A nanobody against Corallococcus hydroxymethylglutaryl-CoA reductase

The surface that this nanobody covers on hydroxymethylglutaryl-CoA reductase from Corallococcus is made of β-strands and neighbouring loops, where leucines and prolines lie among polar and charged side chains. None of the binders described here has been made or assayed, and their structures and binding effects are all predictions.

The target sequence, which may be one domain of the enzyme, is: MTTLMFRVLHVHRLPTPGLTLATADILSGVVAPGARAYGLVSGRPVEILVRSVALEGGRSQVDGTVTLQIELIGAEPPDAVEGAVFEVR

The starting nanobody is: EVQLVESGGGLVQPGGSLTLSCAASGSTSIIDVMAWYRQAPGKKRELVAGISKGGSTHYMDSVKGRFTISRDNAKNSVYLQMNSLRAEDTAVYYCAALLFGPSYGFLYWGQGTLVTVSS

In silico complex, binder last:
């Protein structure tokens, strides 16, 4: 079984409505909505809940990334997670 | 389905200005975020600016204060006003629309419009 692992590249917060978007490189596995992923940011544990996965009509992932609507738990500010690797447990 | 058509690209000197436009058609009432991305040769596509249907905005650091994203919901259009252009702003600019459902969403791209900033 291949564990889902991804690296967060960019985070974009759009508080009206409350949306947090992430662009991520998938390192292994397959991302699905509802995934709860864990990582370390400056030595501190952070949890990401994947709320929604954007499907790109067959060709929209030009550079091999995925766009996610996420919820960040334990990270402040939201962009602090950029560059960090997350793993679904 | 959403279709996106960009316009307004061209050749401009450093310090100049351009306005990019993007018209959305199809199932536009459900678009959550409209955004502009850009891709320079040999680089990954990067987010330049985004705007939610509620009007909140996000900008990459290098364009803050120079670029302004705006949205006309009645025309289903998004605009990028680019001022104080620099050579490093040269790229193909892509309009994007993001629709998020309860589990899966969709990301749609336009065809791109070229902006060249050169003396």
């Amino acid at each position: 079984m291949t564990t889902l692992m991804f690296r967060v590249l960019h985070v974009h917060r759009l508080p009206t409505p409350g949306l947090t978007l992430a662009t991520a490189d998938i390192l292994s596995g397959v991302v699905a909505p509802g995934a709860r992923a864990y990582g370390l940011v400056s030595g501190r544990p952070v949890e990401i809940l994947v709320r929604s996965v954007a499907l790109e009509g067959g060709r929209s992932q030009v550079d091999g990334t995925v766009t996610l609507q996420i919820e960040l738990i334990g990270a402040e500010p939201p962009d602090a997670v950029e560059g960090a690797v997350f793993e679904v447990r | 389905e959403v279709q996106l058509v960009e316009s307004g690209g061209g050749l401009v000197q450093p310090g100049g200005s351009l306005t990019l436009s993007c018209a959305a058609s199809g199932s536009t009432s459900i678009i959550d975020v409209m955004a502009w991305y850009r891709q320079a040769p040999g680089k990954k596509r990067e987010l330049v600016a985004g705007i939610s249907k509620g009007g909140s905005t996000h900008y990459m650091d290098s364009v803050k204060g120079r670029f302004t994203i705006s949205r006309d919901n009645a025309k289903n259009s998004v605009y990028l006003q680019m001022n104080s252009l620099r050579a490093e702003d040269t790229a193909v600019y892509y309009c994007a629309a993001l629709l998020f459902g309860p589990s899966y969403g969709f990301l749609y791209w336009g065809q791109g419009t070229l902006v060249t900033v050169s003396s």

Residues are numbered sequentially along each chain, without an antibody numbering scheme. In the starting model, the binder's CDR3 pairs with a target strand, its residues 103, 105 and 107 making main-chain hydrogen bonds with target Val53 and Leu55. CDR2 meets target His12, Leu14 and Thr16, and framework Lys44 forms a salt bridge with target Asp25. Each variant is made from the best design so far and compared with it, and all substitutions are in the binder.

The first variant combines Ser52→Ala in CDR2 with Phe100→Tyr and Ser103→Glu in CDR3, and is expected to reduce affinity. Originally, binder Ser52 hydrogen-bonds to the backbone of target Thr16, Phe100 rests against target Leu21, Ser52 and Gln69, and Ser103 lies against target Pro33. The variant cannot be placed reliably on the target, so the lost hydroxyl at 52 and the added polarity in CDR3 are only possible causes.

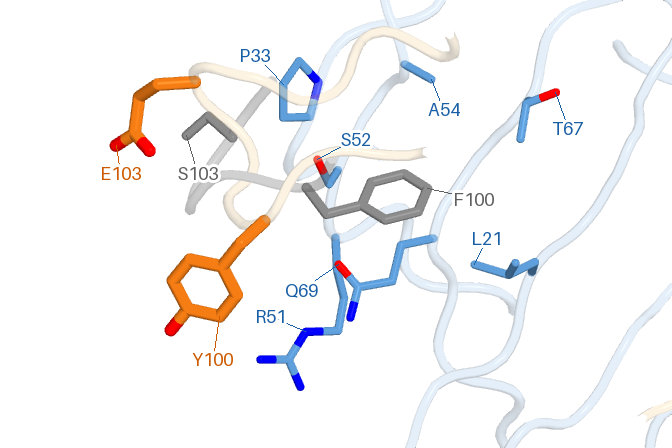
Phe100→Tyr and Ser103→Glu are laid onto the earlier pose near target Leu21, Pro33 and Ser52, with old side chains gray, new ones orange and target residues blue. Here and below, any dashes link polar atoms that lie close in one sampled model; the discussion ignores those that don't recur across predictions.

Making Ser103→Phe, Tyr104→Leu and Phe106→Leu together in CDR3 is predicted to be strongly deleterious. In the starting design, Tyr104 covers target Pro33, Val53 and Leu55, and Phe106 also leans on that leucine. Smaller side chains may cover this nonpolar patch less well, but the variant has no dependable bound structure, and the three effects cannot be separated.

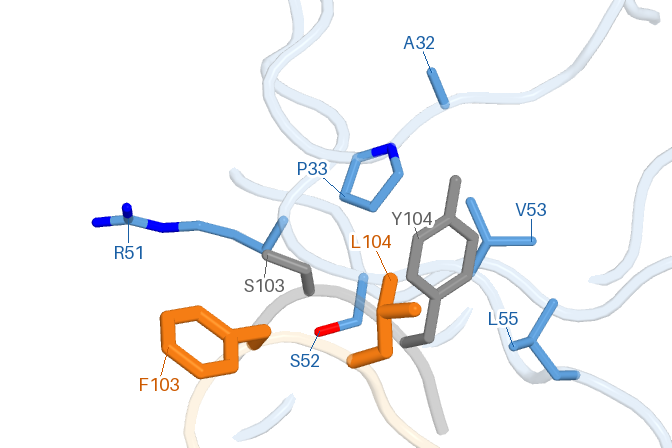
Tyr104→Leu and Ser103→Phe are shown with target Pro33, Val53 and Leu55.

With Gly101→Val, Ser103→Gly and Phe106→Arg, again in CDR3, predicted binding is reduced. The main chain at 101 and 103 originally hydrogen-bonds to target Ser52, and the new contacts are uncertain. Moving a glycine could alter the loop's preferred shape, while arginine brings a charge to where a ring met target Leu55.

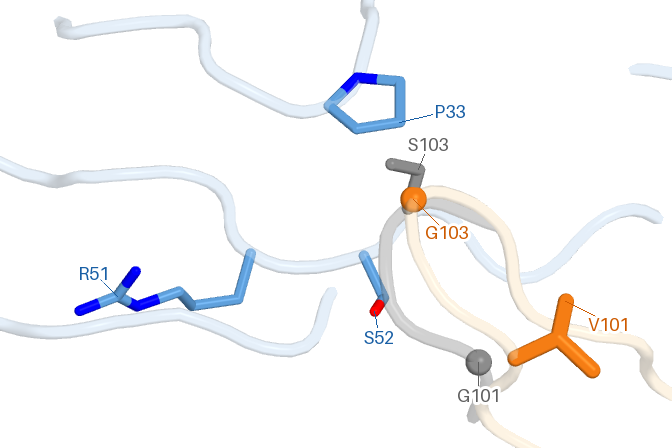
Ser103→Gly and Gly101→Val appear beside target Pro33, Arg51 and Ser52.

His58→Asn, alone in CDR2, is predicted to be neutral. Like histidine, asparagine touches and hydrogen-bonds to target His12, and it adds contact with target Arg13 and Leu14 and a hydrogen bond to the Arg13 backbone. Elsewhere, binder Lys44 gains contact with target Thr65, while Phe100 leaves target Ser52. These changes bring no net advantage, and the starting design is retained.

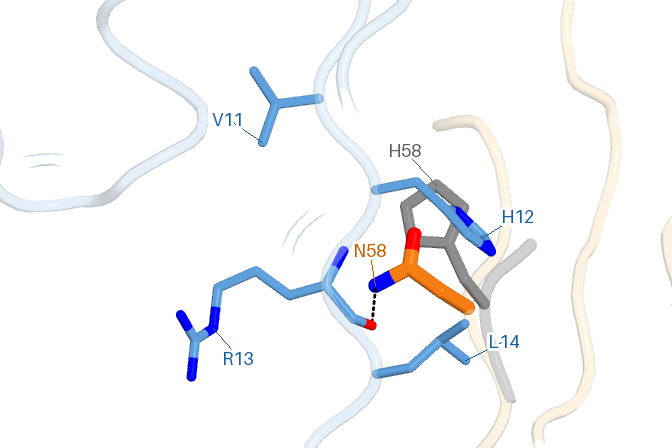
His58→Asn is shown with target His12, Arg13 and Leu14.

The next variant joins Thr28→Ser in CDR1, His58→Asn in CDR2 and Gly105→Phe in CDR3, and is expected to enhance affinity greatly. Gly105 offers only main-chain hydrogen bonds to target Val53 and Leu55. Phenylalanine keeps these, lies across target Ser52, Val53 and Ala54, and adds a bond from its backbone to that serine. Asn58 bonds to the backbone of target Arg13 and touches Leu14 and Pro15, whereas residue 28 has no lasting contact in either form.

The whole binder also shifts. Framework Tyr37 now hydrogen-bonds to target His12, while the Lys44 salt bridge and the bond from binder Ser52 to target Thr16 disappear. Covering the strand with a large nonpolar side chain is a plausible source of the gain, since His58→Asn alone is neutral, but Gly105→Phe is not tried separately and the credit belongs to the combination. All three substitutions are carried forward.

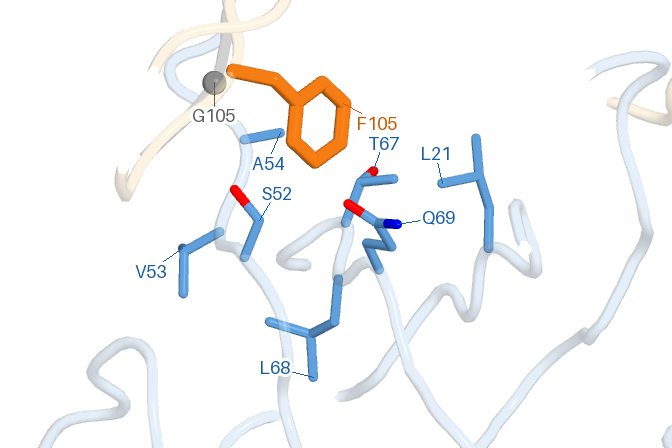
Gly105→Phe is shown among target Leu21, Ser52, Val53 and Ala54.

Ser103→Leu in CDR3 is expected to help. In the shifted pose, the serine's only steady interaction is a bond from its backbone to target Ser52. Leucine preserves that bond and reaches target Pro33, whose nonpolar ring probably suits it better than it suits a hydroxyl. Binder Phe105 also gains contact with target Leu21, although contacts from the framework to target Ser60 and from Leu98 to target Leu14 fade. This variant becomes the best design so far.

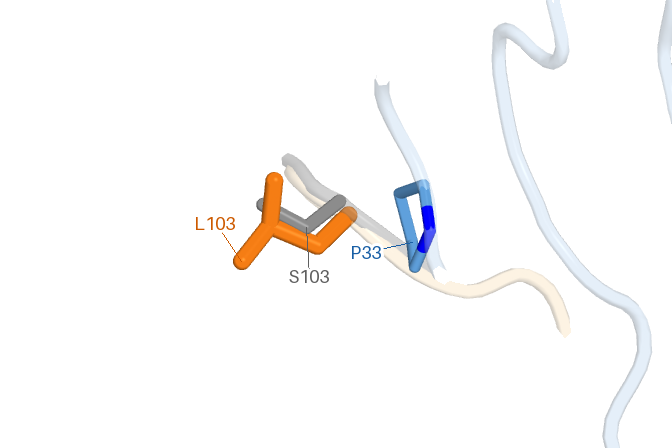
Ser103→Leu appears next to target Pro33.

When Asn58→Trp in CDR2 accompanies Phe100→Thr and Leu107→Ile in CDR3, predicted binding is sharply reduced. Tryptophan stays against target Leu14 but gives up Pro15 and the bond to the Arg13 backbone. Threonine only grazes target Leu19, on which Phe100 now rests. Isoleucine keeps the leucine's contacts with target Ala54, Glu56 and Thr67, yet binder residues 103 and 105 lose their bonds to target Ser52. Any of these losses could contribute.

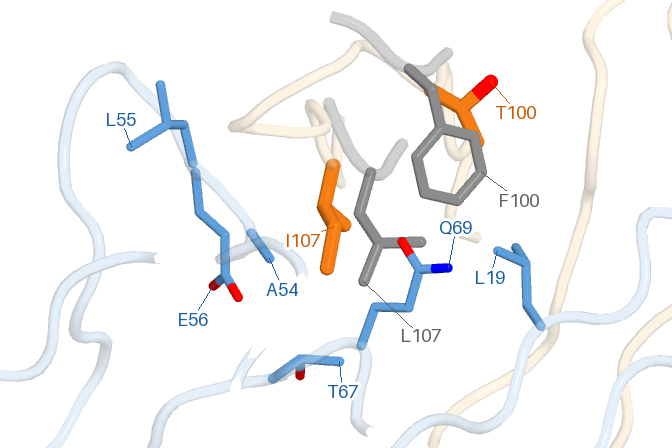
Leu107→Ile and Phe100→Thr are shown with target Leu19, Ala54, Glu56 and Thr67.

The combination of Ser52→Tyr in CDR2 with Phe100→Leu and Phe105→Trp in CDR3 is expected to hurt. Tyrosine gains a hold on target Thr16 and Pro17, and tryptophan covers the phenylalanine's site and extends to target Thr67. However, Leu100 makes only glancing contact with target Leu19, and Asn58 loses its interactions with target Arg13 and Leu14. The added bulk apparently does not compensate for what is disturbed.

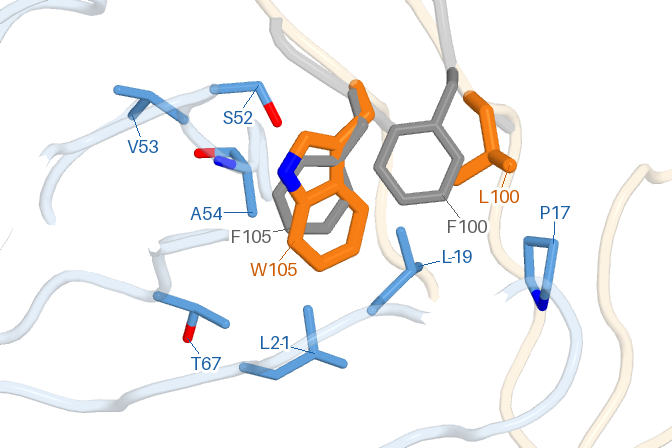
Phe105→Trp and Phe100→Leu are shown with target Pro17, Leu19, Leu21 and Thr67.

Phe105→Met leaves predicted binding essentially unchanged. Methionine retains the main-chain bonds and the contacts with target Leu21, Val53 and Ala54, and it lies against target Gln69 in place of Ser52. This suggests that the site needs no aromatic ring, provided that a long nonpolar side chain covers it. Phenylalanine stays in the design.

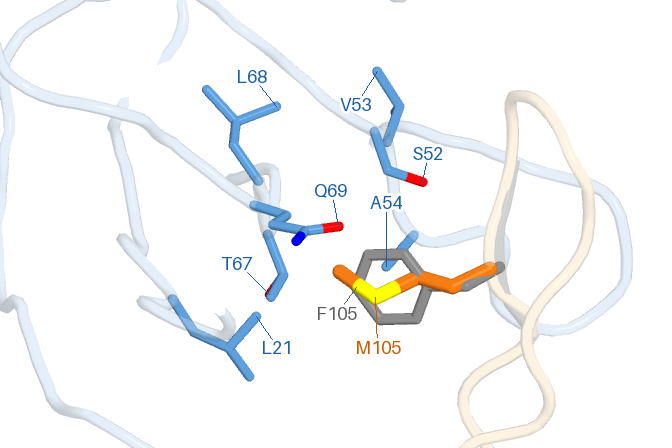
Phe105→Met is shown among target Leu21, Val53, Ala54 and Gln69.

A variant carrying Thr57→Val in CDR2 with Phe100→Ile and Leu107→Phe in CDR3 is expected to reduce affinity markedly. Residue 57 remains at the fringe of target Pro15, and Phe107 has the same partners as leucine. Ile100 only brushes target Leu19, and the backbone at 103 and 105 again loses its bonds to target Ser52. A less favorable seating of CDR3 is a reasonable inference, though no single substitution can be blamed.

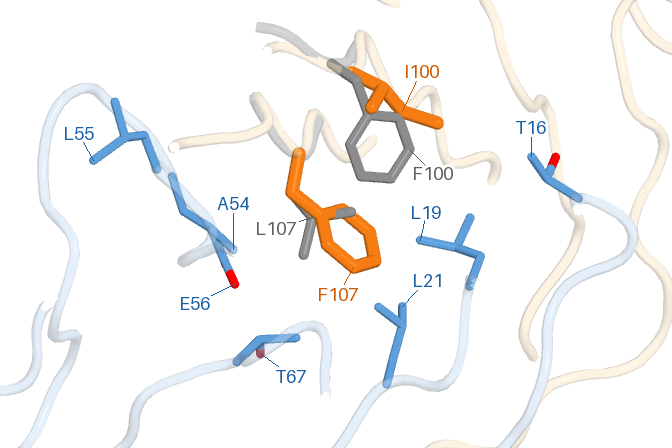
Leu107→Phe and Phe100→Ile appear with target Leu19, Ala54, Glu56 and Thr67.

Ser52→Tyr and Ser56→Val in CDR2, together with Leu107→Val in CDR3, are predicted to be highly deleterious. Both new CDR2 side chains sit more firmly against target Pro15 than the serines do. Val107 keeps the main-chain pairing with target Leu55 but no longer reaches Ala54, Glu56 or Thr67, and the bonds from 103 and 105 to target Ser52 are lost. The losses along the strand seem to outweigh the new loop contacts.

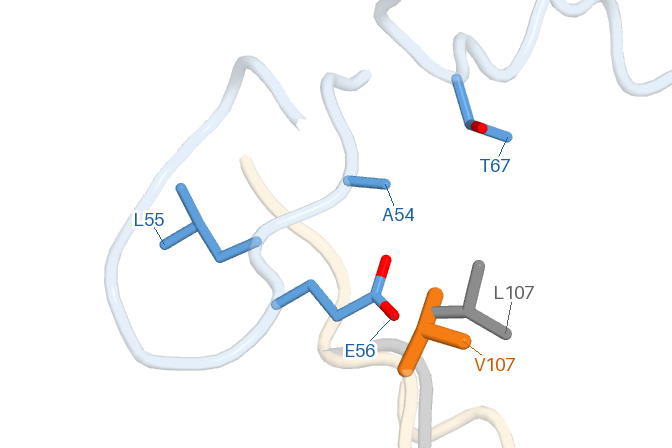
Leu107→Val is shown with target Ala54, Leu55, Glu56 and Thr67.

Ser56→Gly in CDR2 is expected to make little difference. Either residue only skims target Pro15, so the serine side chain probably contributes little. A new contact between binder Lys44 and target His10 brings no evident benefit, and serine is kept.

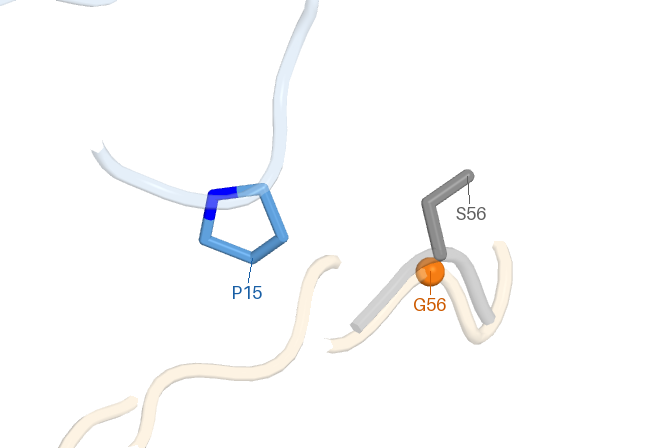
Ser56→Gly appears next to target Pro15.

With Val33→Gln in CDR1 and Leu98→Phe and Phe105→His in CDR3, predicted binding is greatly reduced. Glutamine keeps the valine's contact with target Leu14 and adds hydrogen bonds to target Thr16, while residue 98 loses its faint contact with target Leu14 and Leu21. His105 touches only target Ser52, having lost both the nonpolar contacts and the main-chain pairing with Val53 and Leu55. A polar ring may suit this site poorly, although the other substitutions could also displace the loop.

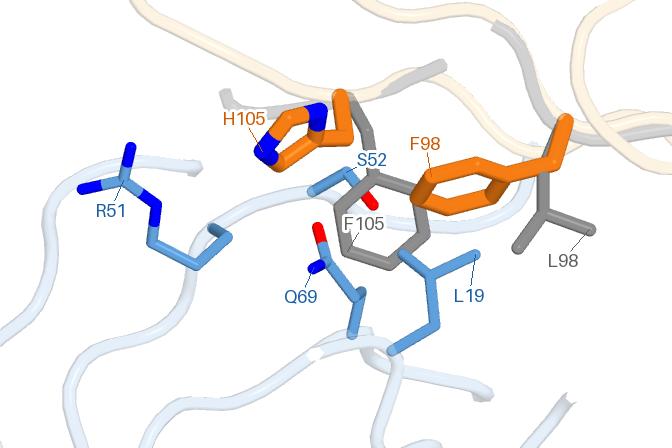
Phe105→His and Leu98→Phe are shown near target Leu19, Ser52 and Gln69, with the old binder laid onto the new pose.

Asn58→Trp by itself is expected to hurt badly. Tryptophan touches only target Pro15, losing Leu14 and the bond to the Arg13 backbone, and binder Val33 also comes away from target Leu14. Since both histidine and asparagine are accommodated, the site appears to prefer a compact side chain that can hydrogen-bond there. This substitution could by itself account for the result of the earlier triple variant that contains it.

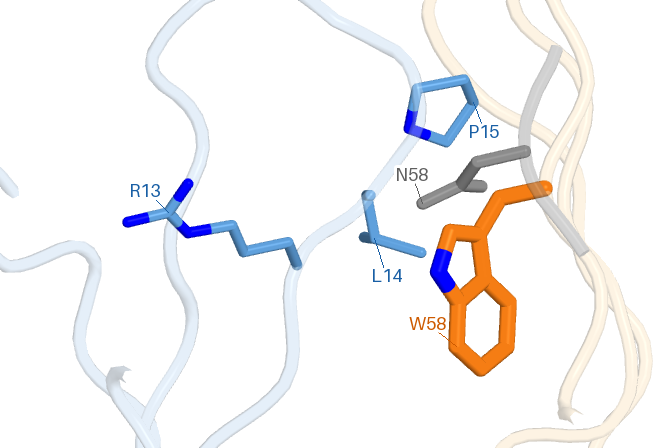
Asn58→Trp is shown with target Arg13, Leu14 and Pro15.

Combining Ala35→Trp in CDR1, Ser56→Ile in CDR2 and Phe105→Val in CDR3 is expected to reduce affinity severely. Beforehand, Ala35 and Ser56 lie just within reach of target Leu14 and Pro15, respectively. Tryptophan may crowd the interface, and valine may be too short to replace the ring at 105, but the variant's placement is too uncertain to confirm either idea.

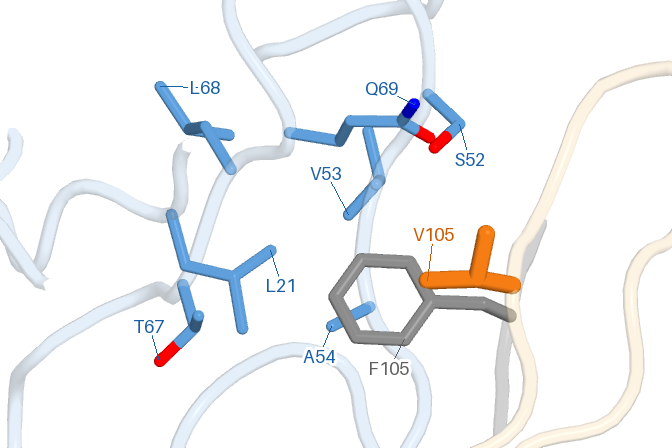
Phe105→Val is shown among target Leu21, Ser52, Val53 and Ala54.

Leu98→Ile in CDR3 is predicted to be neutral. Both isomers make only marginal contact with target Leu14 and Leu21. Binder Lys44 and Phe100 gain contacts with target His10 and Thr16, respectively, while Leu103 leaves target Pro33, and these changes may offset one another. The substitution is not adopted.

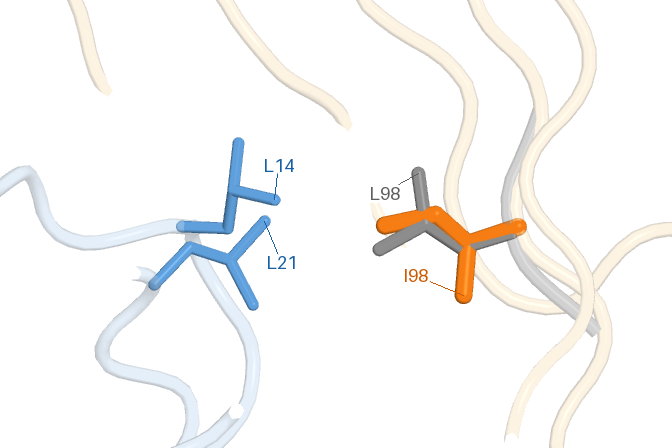
Leu98→Ile appears with target Leu14 and Leu21.

The best design overall carries Thr28→Ser, His58→Asn, Ser103→Leu and Gly105→Phe. Its predicted binding is much improved over the start, and its interface is modelled with confidence.

Its sequence is: EVQLVESGGGLVQPGGSLTLSCAASGSSSIIDVMAWYRQAPGKKRELVAGISKGGSTNYMDSVKGRFTISRDNAKNSVYLQMNSLRAEDTAVYYCAALLFGPLYFFLYWGQGTLVTVSS

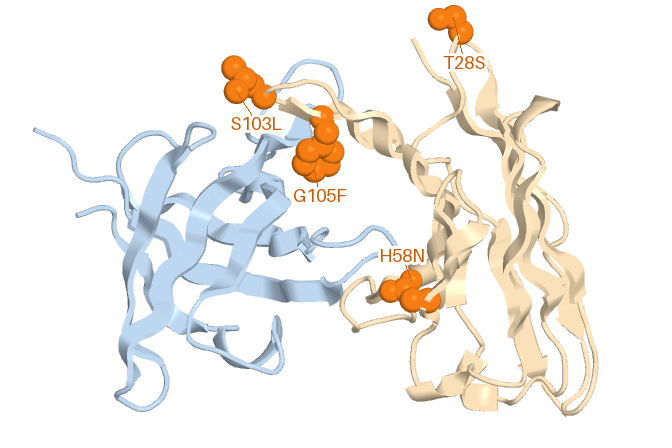
The final complex has the target in pale blue and the binder in pale orange, with side chains that differ from the start as orange spheres.

The predictions favor a binder whose CDR3 backbone pairs with target Val53 and Leu55 and hydrogen-bonds to target Ser52, with nonpolar side chains covering the surrounding surface. Binder position 105 suits phenylalanine or methionine, and 103 suits leucine beside target Pro33. Aromatic residues at 100, 104 and 106 and leucine at 107 are worth keeping, although the evidence comes only from combined substitutions. At the other patch, the models favor a compact hydrogen-bonding residue such as asparagine at 58, with binder Val33, Tyr37 and Leu47 covering target His12 and Leu14.

The clearest thing to avoid is tryptophan at 58. Short or polar side chains at 105, and smaller ones at 100 or 107, are also suspect. Modest changes at the peripheral positions 56 and 98 are predicted to be neutral, and extra contacts with target Pro15 and Thr16 are not expected to compensate for a poorer fit along the strand.